# A nanobody interface with small ubiquitin-related modifier

The target was small ubiquitin-related modifier (SUMO).

Target sequence: MSDQEAKPSTEDLGDKKEGEYIKLKVIGQDSSEIHFKVKMTTHLKKLKESYCQRQGVPMNSLRFLFEGQRIADNHTPKELGMEEEDVVEVYQEQTGVTQGFRHSTSLEHTEI

Starting nanobody, numbered sequentially: EVQLVESGGGLVQAGGSLRLSCVASGITIVDDYIAWYRQPPGNERDWVATIEDGNTDYADSVKGRFTVSRDNAKNTLYLQMNSLEPEDTATYYCWDGDFDIWGQGTLVTVSS

Backbone model:
């Protein structure tokens, strides 16, 4: 994130530089913290995929929350009102085997 | 720990070919908006090529000579450069436009 060597001119992207970026802190249950700089209009599926790839787990094994709300794949930082330095919390998807708070077979785990 | 790493640069005679690679780690670039840029010595950075999903676009100065491709299984972007000219001498960078991440660059020198 050095602005000297990491900032080639973006004006030459055919007017693609108009998007704003924010830094989000993605915090796992082990208190690990990974920072992602994302475009305000990018679908947060990309953030979730990148986090899951880095952790070596499938997309459907984790749930991502912002201010208590589950982040859907097509949400954007702009739609959710995210700001610089906002926090995304990551939890394991519950199987419903031992906890009554999750259900095992509902399409509910992809909605809400 | 998120990074793009370019490789494949070097010294080549005019009329020759090189293939550059850009390997991503800590993110997936499968469907990302990705571009190649180059910075000639003492000059500003210029856009070279873009790939978004399966769609490619090229600067006029390289059209017909350069080809961008992506290997999703290897999380790698390629730039095939044919019929190289001394004016192609530059440091070549890849850029992920969804995460605003730049590689550190790979130097290509085309001698006449």
């Amino acid at each position: 994130m050095s602005d000297q060597e990491a900032k080639p001119s973006t004006e030459d992207l055919g007017d693609k530089k108009e998007g704003e970026y924010i830094k989000l802190k993605v915090i796992g249950q082990d208190s690990s913290e990974i920072h992602f700089k994302v475009k305000m209009t990018t679908h947060l599926k990309k953030l979730k995929e990148s986090y899951c790839q880095r952790q070596g787990v499938p997309m459907n094994s984790l749930r991502f929350l912002f201010e208590g709300q589950r982040i859907a794949d097509n949400h954007t930082p702009k739609e959710l009102g995210m700001e610089e330095e906002d926090v995304v919390e990551v939890y394991q998807e519950q199987t419903g085997v031992t906890q009554g708070f999750r259900h095992s077979t509902s399409l509910e785990h992809t909605e809400i | 720990e998120v990074q793009l790493v370019e490789s494949g640069g070097g010294l080549v005679q005019a009329g020759g070919s090189l293939r550059l690679s850009c390997v991503a780690s800590g993110i997936t670039i499968v469907d990302d908006y990705i571009a190649w840029y180059r910075q000639p010595p003492g000059n500003e950075r210029d856009w070279v090529a873009t790939i978004e999903d399966g769609n490619t676009d090229y600067a006029d100065s390289v059209k017909g000579r350069f080809t961008v491709s992506r290997d999703n299984a290897k999380n790698t972007l390629y730039l095939q450069m044919n019929s190289l000219e001394p004016e192609d001498t530059a440091t070549y960078y890849c850029w992920d436009g969804d995460f605003d991440i730049w590689g550190q660059g790979t130097l290509v020198t085309v001698s006449s």

All structures and outcomes described here were computed, and none was measured.

## CDR1 and CDR3 along the target's helix and strands

Round 1 introduced G26Y in CDR1, after which the complex was predicted to be more stable. Binder Gly26 had only grazed target Ser50 and Arg54, whereas Tyr26 lay against Arg54 and made a backbone hydrogen bond to Ser50. Binder Ile27 and Thr28 gained hydrogen bonds to target Gln53, and binder Glu1 gained a salt bridge to Arg54, although binder Asp31 lost its backbone hydrogen bond to target Lys46. The ring probably helped seat the loop on the helix by offering the arginine a flat surface. This variant became the working design.

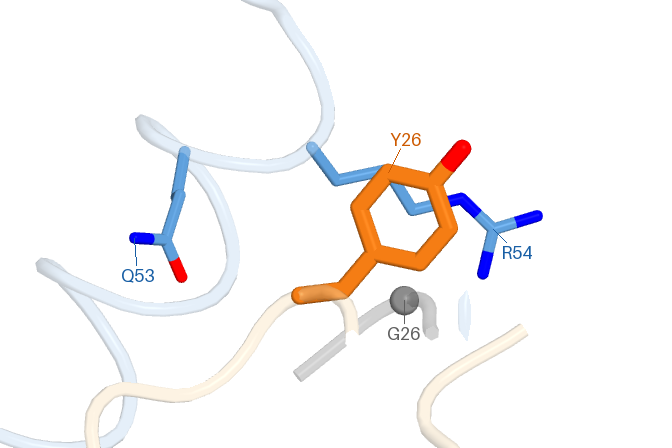
G26Y near target Gln53 and Arg54, with the old side chain gray, the new one orange and target residues blue. Only one of the repeated predictions is pictured each time, with dashes for its possible hydrogen bonds; some don't hold up in repeat predictions, and the text doesn't count them.

In round 2, the CDR3 replacement F99W was predicted to hinder binding severely. Binder Phe99 had nestled between target Phe36 and Val38 on a strand and Lys46 and Leu47 on the helix. The variant could not be placed reliably on the target and was discarded. The larger indole may have fitted this mostly nonpolar groove poorly.

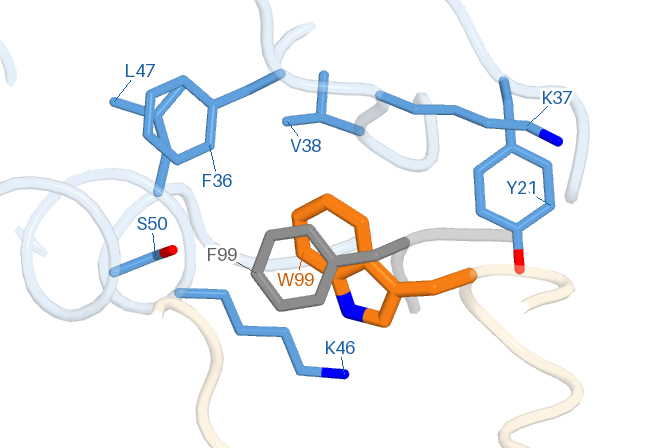
F99W among target Phe36, Val38, Lys46 and Leu47.

Round 3 tested D100K in CDR3, which, as modelled, was a loss for binding. Binder Asp100 had rested against target Tyr21 and Lys37, forming a salt bridge with the latter. Lys100 merely brushed target Lys17, and the nanobody adopted a different orientation. Reversing the charge beside a lysine probably turned attraction into repulsion, and Asp100 was retained.

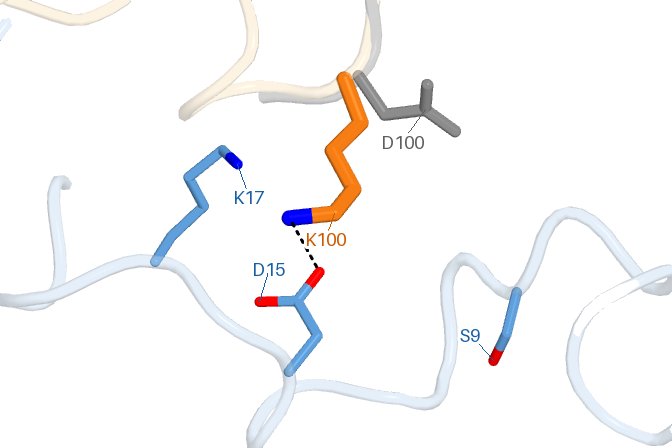
D100K near target Ser9, Asp15 and Lys17, with the old binder superimposed on the new pose.

In round 4, the I27D variant's affinity was estimated to be far lower than that of the working design. Binder Ile27, in CDR1, had hydrogen-bonded to target Gln53 through its backbone, and the variant had no dependable binding mode. Aspartate has the same backbone groups, so that contact alone did not explain the result. Isoleucine, which was kept, may have supported the loop's shape.

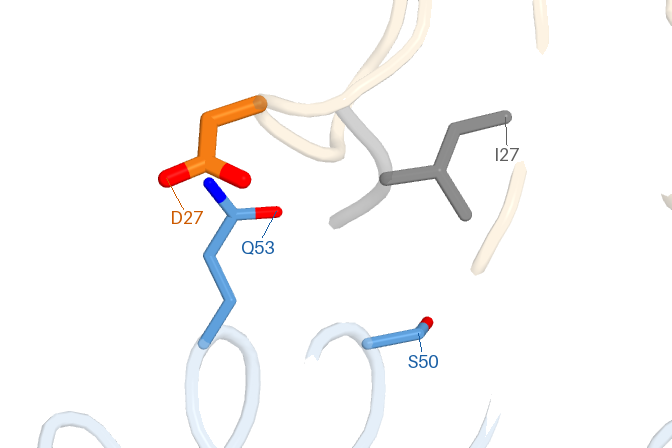
I27D near target Ser50 and Gln53, with the variant overlaid on the earlier pose.

## The loops near target Tyr21 and Gln53

Following G97Y in round 5, the modelled complex was less stable. Binder Gly97, in CDR3, had made a backbone hydrogen bond to target Tyr21. Tyr97 preserved it, leaned on target Tyr21 and Lys39 and hydrogen-bonded to target Glu20, while binder Asp98 gained a salt bridge to Lys39. These added contacts did not account for the decline. The nanobody also shifted, perhaps to accommodate the ring at some cost to overall fit. Gly97 stayed.

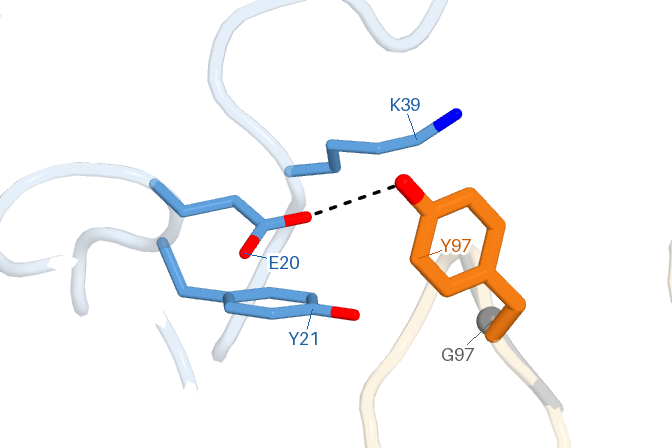
G97Y beside target Glu20, Tyr21 and Lys39.

Round 6 combined T28Q in CDR1 with G97Y, and the pair was predicted to hinder binding greatly. Binder Thr28 and Gly97 had hydrogen-bonded to target Gln53 and Tyr21, respectively, but the variant's placement was too uncertain to assign contacts. Since G97Y alone had cost less, the longer glutamine probably added to the damage, though it was not tested separately. Neither replacement was kept.

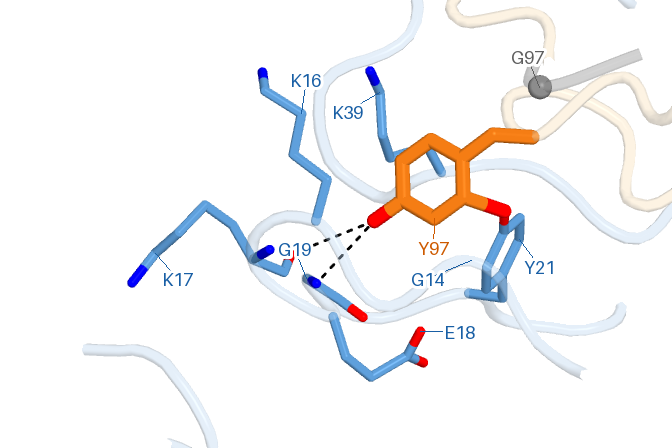
G97Y near target Lys17, Tyr21 and Lys39.

## The helix–strand groove and CDR1

In round 7, F99I was computed to be a large loss for binding. No credible arrangement replaced the fit of binder Phe99 against target Phe36, Val38, Lys46 and Leu47, and the variant was dropped. Isoleucine is nonpolar but shorter and branched, which suggested that hydrophobicity alone did not satisfy the groove.

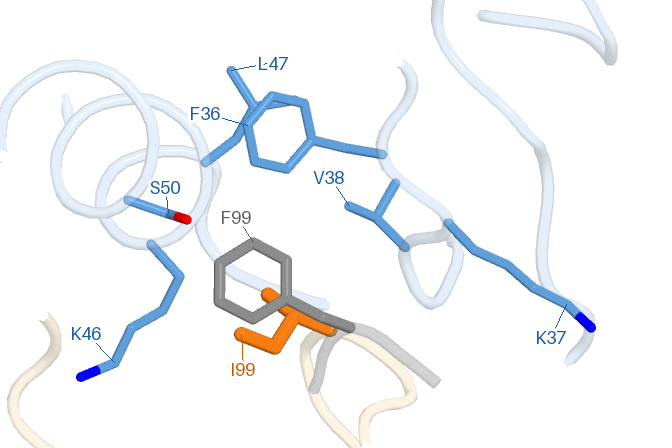
F99I among target Phe36, Val38, Lys46 and Leu47.

The F99Q variant of round 8 had an estimated affinity far below that of the working design. Its position on the target was unresolved, and it was set aside. Glutamine would have put a flexible, polar amide where the binder's ring had met largely hydrocarbon surfaces, probably with little compensation for shedding water.

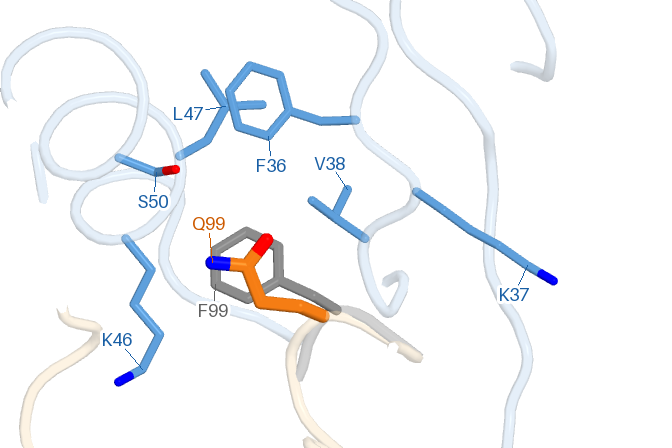
F99Q overlaid on the earlier pose, beside target Phe36, Val38, Lys46 and Leu47.

Following Y26G and I34M, both in CDR1, the round 9 complex was predicted to be much less stable. The first replacement removed the binder ring that had lain on target Arg54, while the second changed a residue with no consistent target contact. No reliable pose emerged, and the pair was rejected. Undoing round 1 plausibly contributed, but the starting design had docked with Gly26, so Met34 may also have mattered in this background.

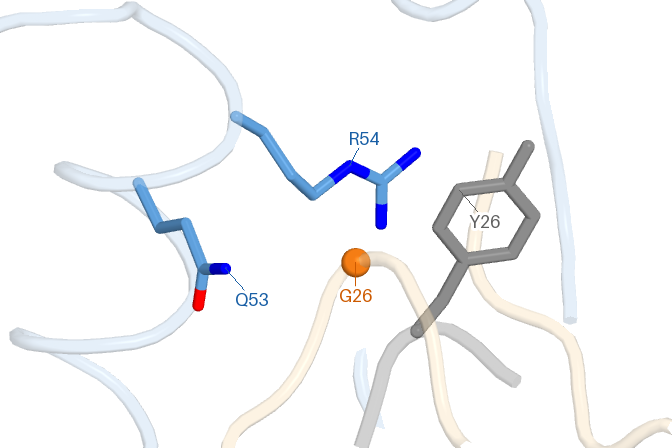
Y26G beside target Gln53 and Arg54.

In round 10, F99Y was predicted to hinder binding strongly. Tyrosine added only a hydroxyl to the binder ring that had occupied the groove, yet the variant could not be docked with confidence. The space near target Phe36 and Leu47 may have lacked either room or a hydrogen-bonding partner for that group. Phe99 was retained.

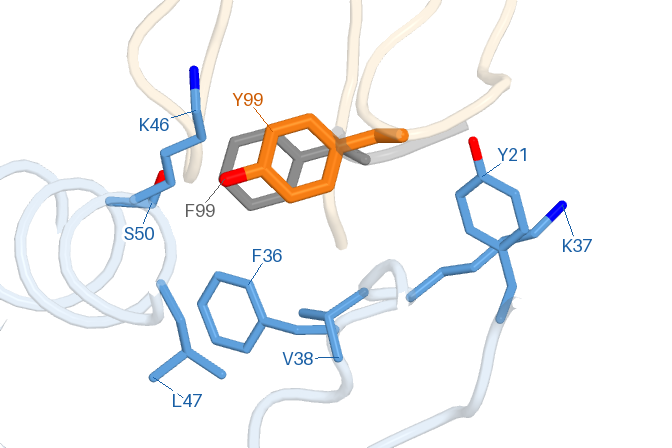
F99Y among target Phe36, Val38, Lys46 and Leu47.

Round 11 tested F99E, which in the model was a major loss for binding. The groove contacts of binder Phe99 gave way to an ill-defined complex, and the variant was not kept. Burying a carboxylate beside target Phe36, Val38 and Leu47 was probably costly, even with target Lys46 nearby.

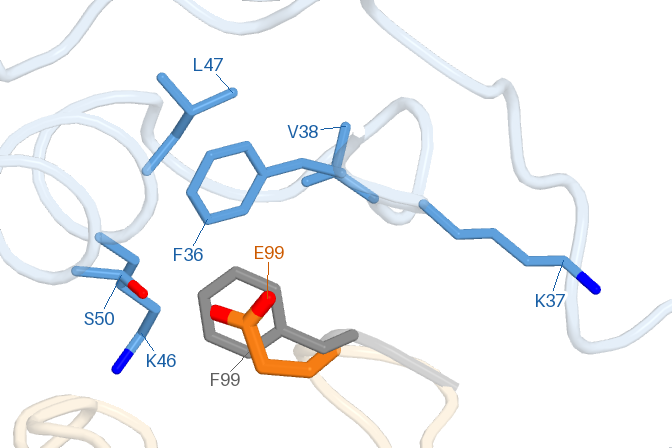
F99E overlaid on the earlier pose, near target Phe36, Val38, Lys46 and Leu47.

## The loops facing the target's lysines

In round 12, the D32N variant's affinity was estimated to be far higher than that of the working design. Binder Asp32, in CDR1, had formed a salt bridge with target Lys46, whereas Asn32 made only glancing contact with it. Elsewhere, binder Asp98 gained packing against target Thr42. These changes did not readily explain so large a gain. One possibility was that Asp98, already paired with Lys46, made a second carboxylate there unfavorable, so that a neutral amide of similar size fitted better. D32N joined G26Y in the working design.

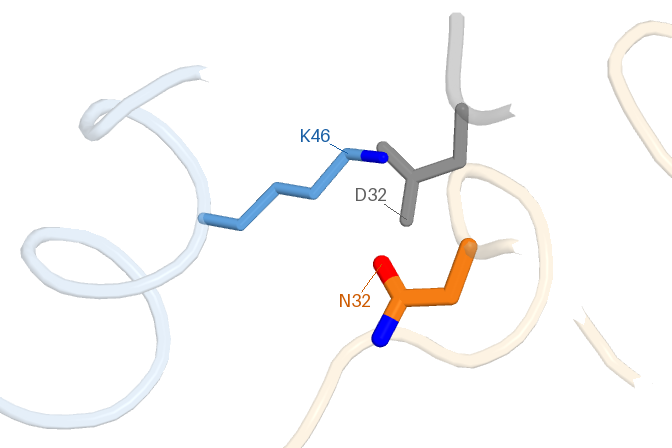
D32N beside target Lys46.

Following Y33V in CDR1 and D100Q in CDR3, the round 13 complex was computed to be far less stable. Binder Tyr33 had only skimmed target Lys39, while Asp100 by then lay against target Tyr21 and formed salt bridges with Lys17 and Lys37. The variant had no well-defined orientation and was discarded. Loss of the negative charge was a plausible cause, consistent with D100K, but the two replacements were not separated.

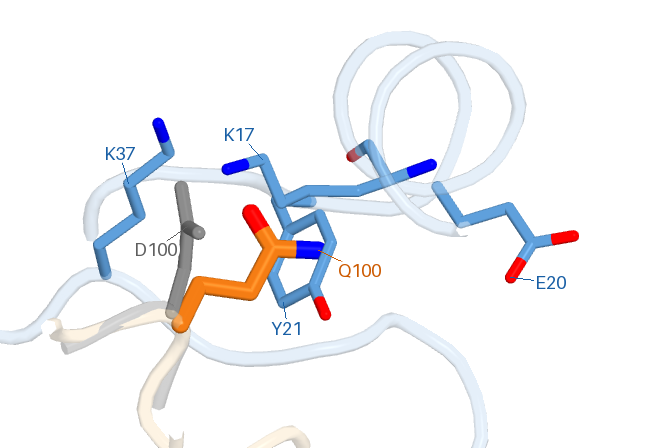
D100Q overlaid on the earlier pose, near target Lys17, Glu20, Tyr21 and Lys37.

In round 14, F99V was predicted to hinder binding sharply. Valine was probably too short to span the space that binder Phe99 had filled between target Phe36 and Leu47, although the model was too uncertain to show new contacts. The working design was unchanged.

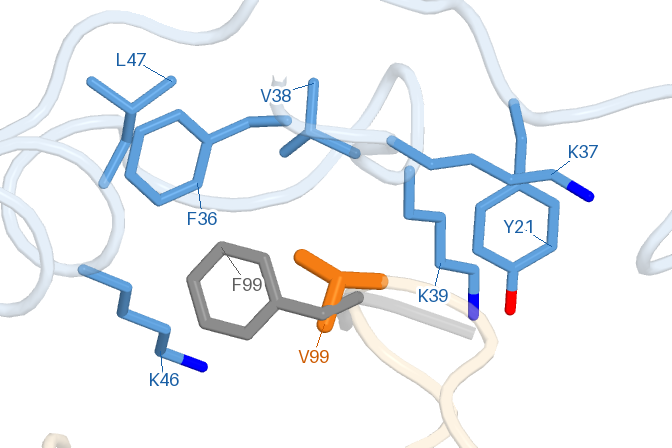
F99V overlaid on the earlier pose, among target Phe36, Val38, Lys46 and Leu47.

Round 15 introduced V30D in CDR1, which, as modelled, made little difference to binding. Neither Val30 nor Asp30 of the binder touched the target consistently, which probably explained the tolerance. Binder Asp100 lost its salt bridge to target Lys17 without evident cost. The replacement was not carried forward.

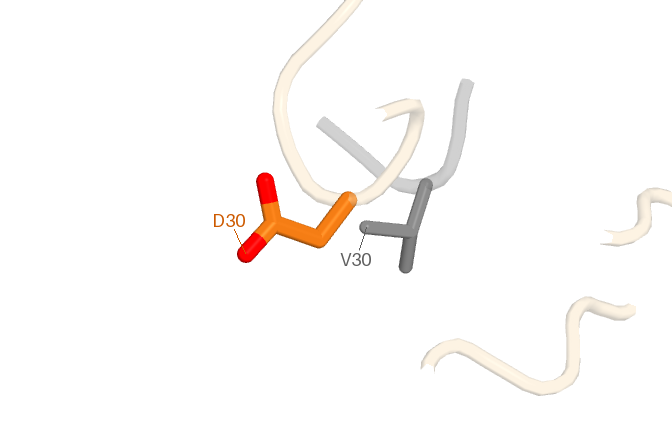
V30D, with no target residue close enough to be drawn.

In round 16, the variant carrying Y33E and I34M in CDR1 had a higher estimated affinity than the working design. Where binder Tyr33 had scarcely reached target Lys39, Glu33 formed a salt bridge with it. Met34, like Ile34, made no steady contact with the target. The nanobody shifted, binder Asn32 gained a hydrogen bond to target Lys46, and binder Asp100 lost its salt bridge to target Lys17. The new charge pair offered a plausible explanation, but neither replacement was tested alone, and both were kept.

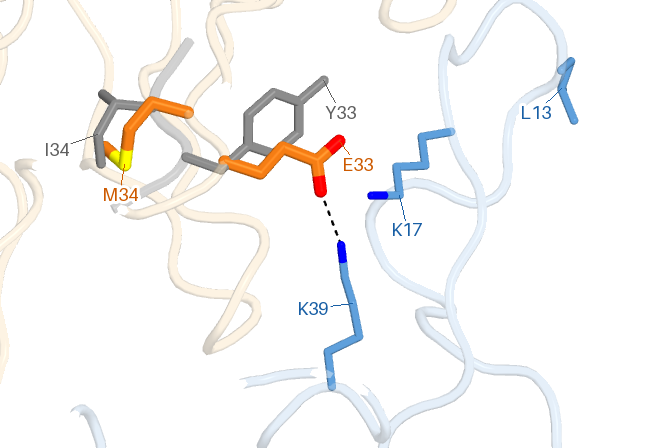
Y33E and I34M, with target Leu13, Lys17 and Lys39.

## The interface as a whole

The best design came from round 16 and carried G26Y, D32N, Y33E and I34M. It was predicted to bind far better than the starting nanobody, and its interface was modelled with confidence.

Final sequence: EVQLVESGGGLVQAGGSLRLSCVASYITIVDNEMAWYRQPPGNERDWVATIEDGNTDYADSVKGRFTVSRDNAKNTLYLQMNSLEPEDTATYYCWDGDFDIWGQGTLVTVSS

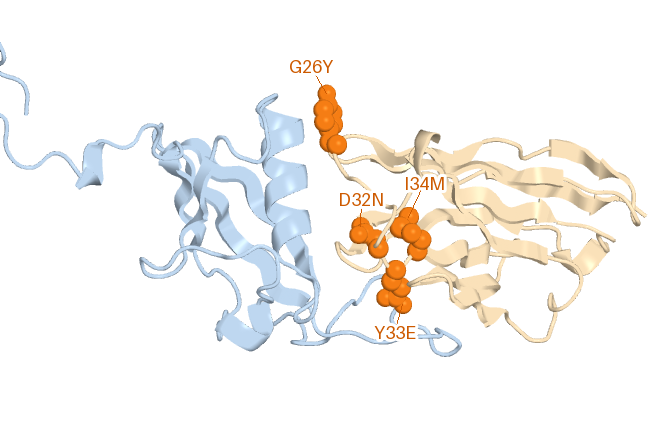
The final complex, with the target pale blue, the binder pale orange and side chains that differ from the start as orange spheres.

The predictions favored phenylalanine at binder position 99, seated in the final model against target Phe36, Lys46 and Leu47. Larger aromatic, aliphatic, polar and acidic replacements all fared far worse, suggesting that the groove needed a flat, nonpolar ring of just this size.

Around that anchor, they favored acidic side chains matched to individual lysines: binder Asp98 with target Lys46, Asp100 with Lys37, and Glu33, introduced alongside Met34, with Lys39. Asp98 also hydrogen-bonded to target Thr42 and the Lys39 backbone. More negative charge was not always preferred, since neutral asparagine did much better than aspartate at binder position 32. Along the helix, the favored arrangement had binder Tyr26 against target Gln53 and Arg54, with Ile27 and Thr28 hydrogen-bonded to Gln53.

Binder position 30 tolerated aspartate, but the predictions argued against replacing Phe99, reversing the charge at position 100, placing aspartate at position 27 or exchanging Gly97 for a bulky tyrosine, even when it added contacts.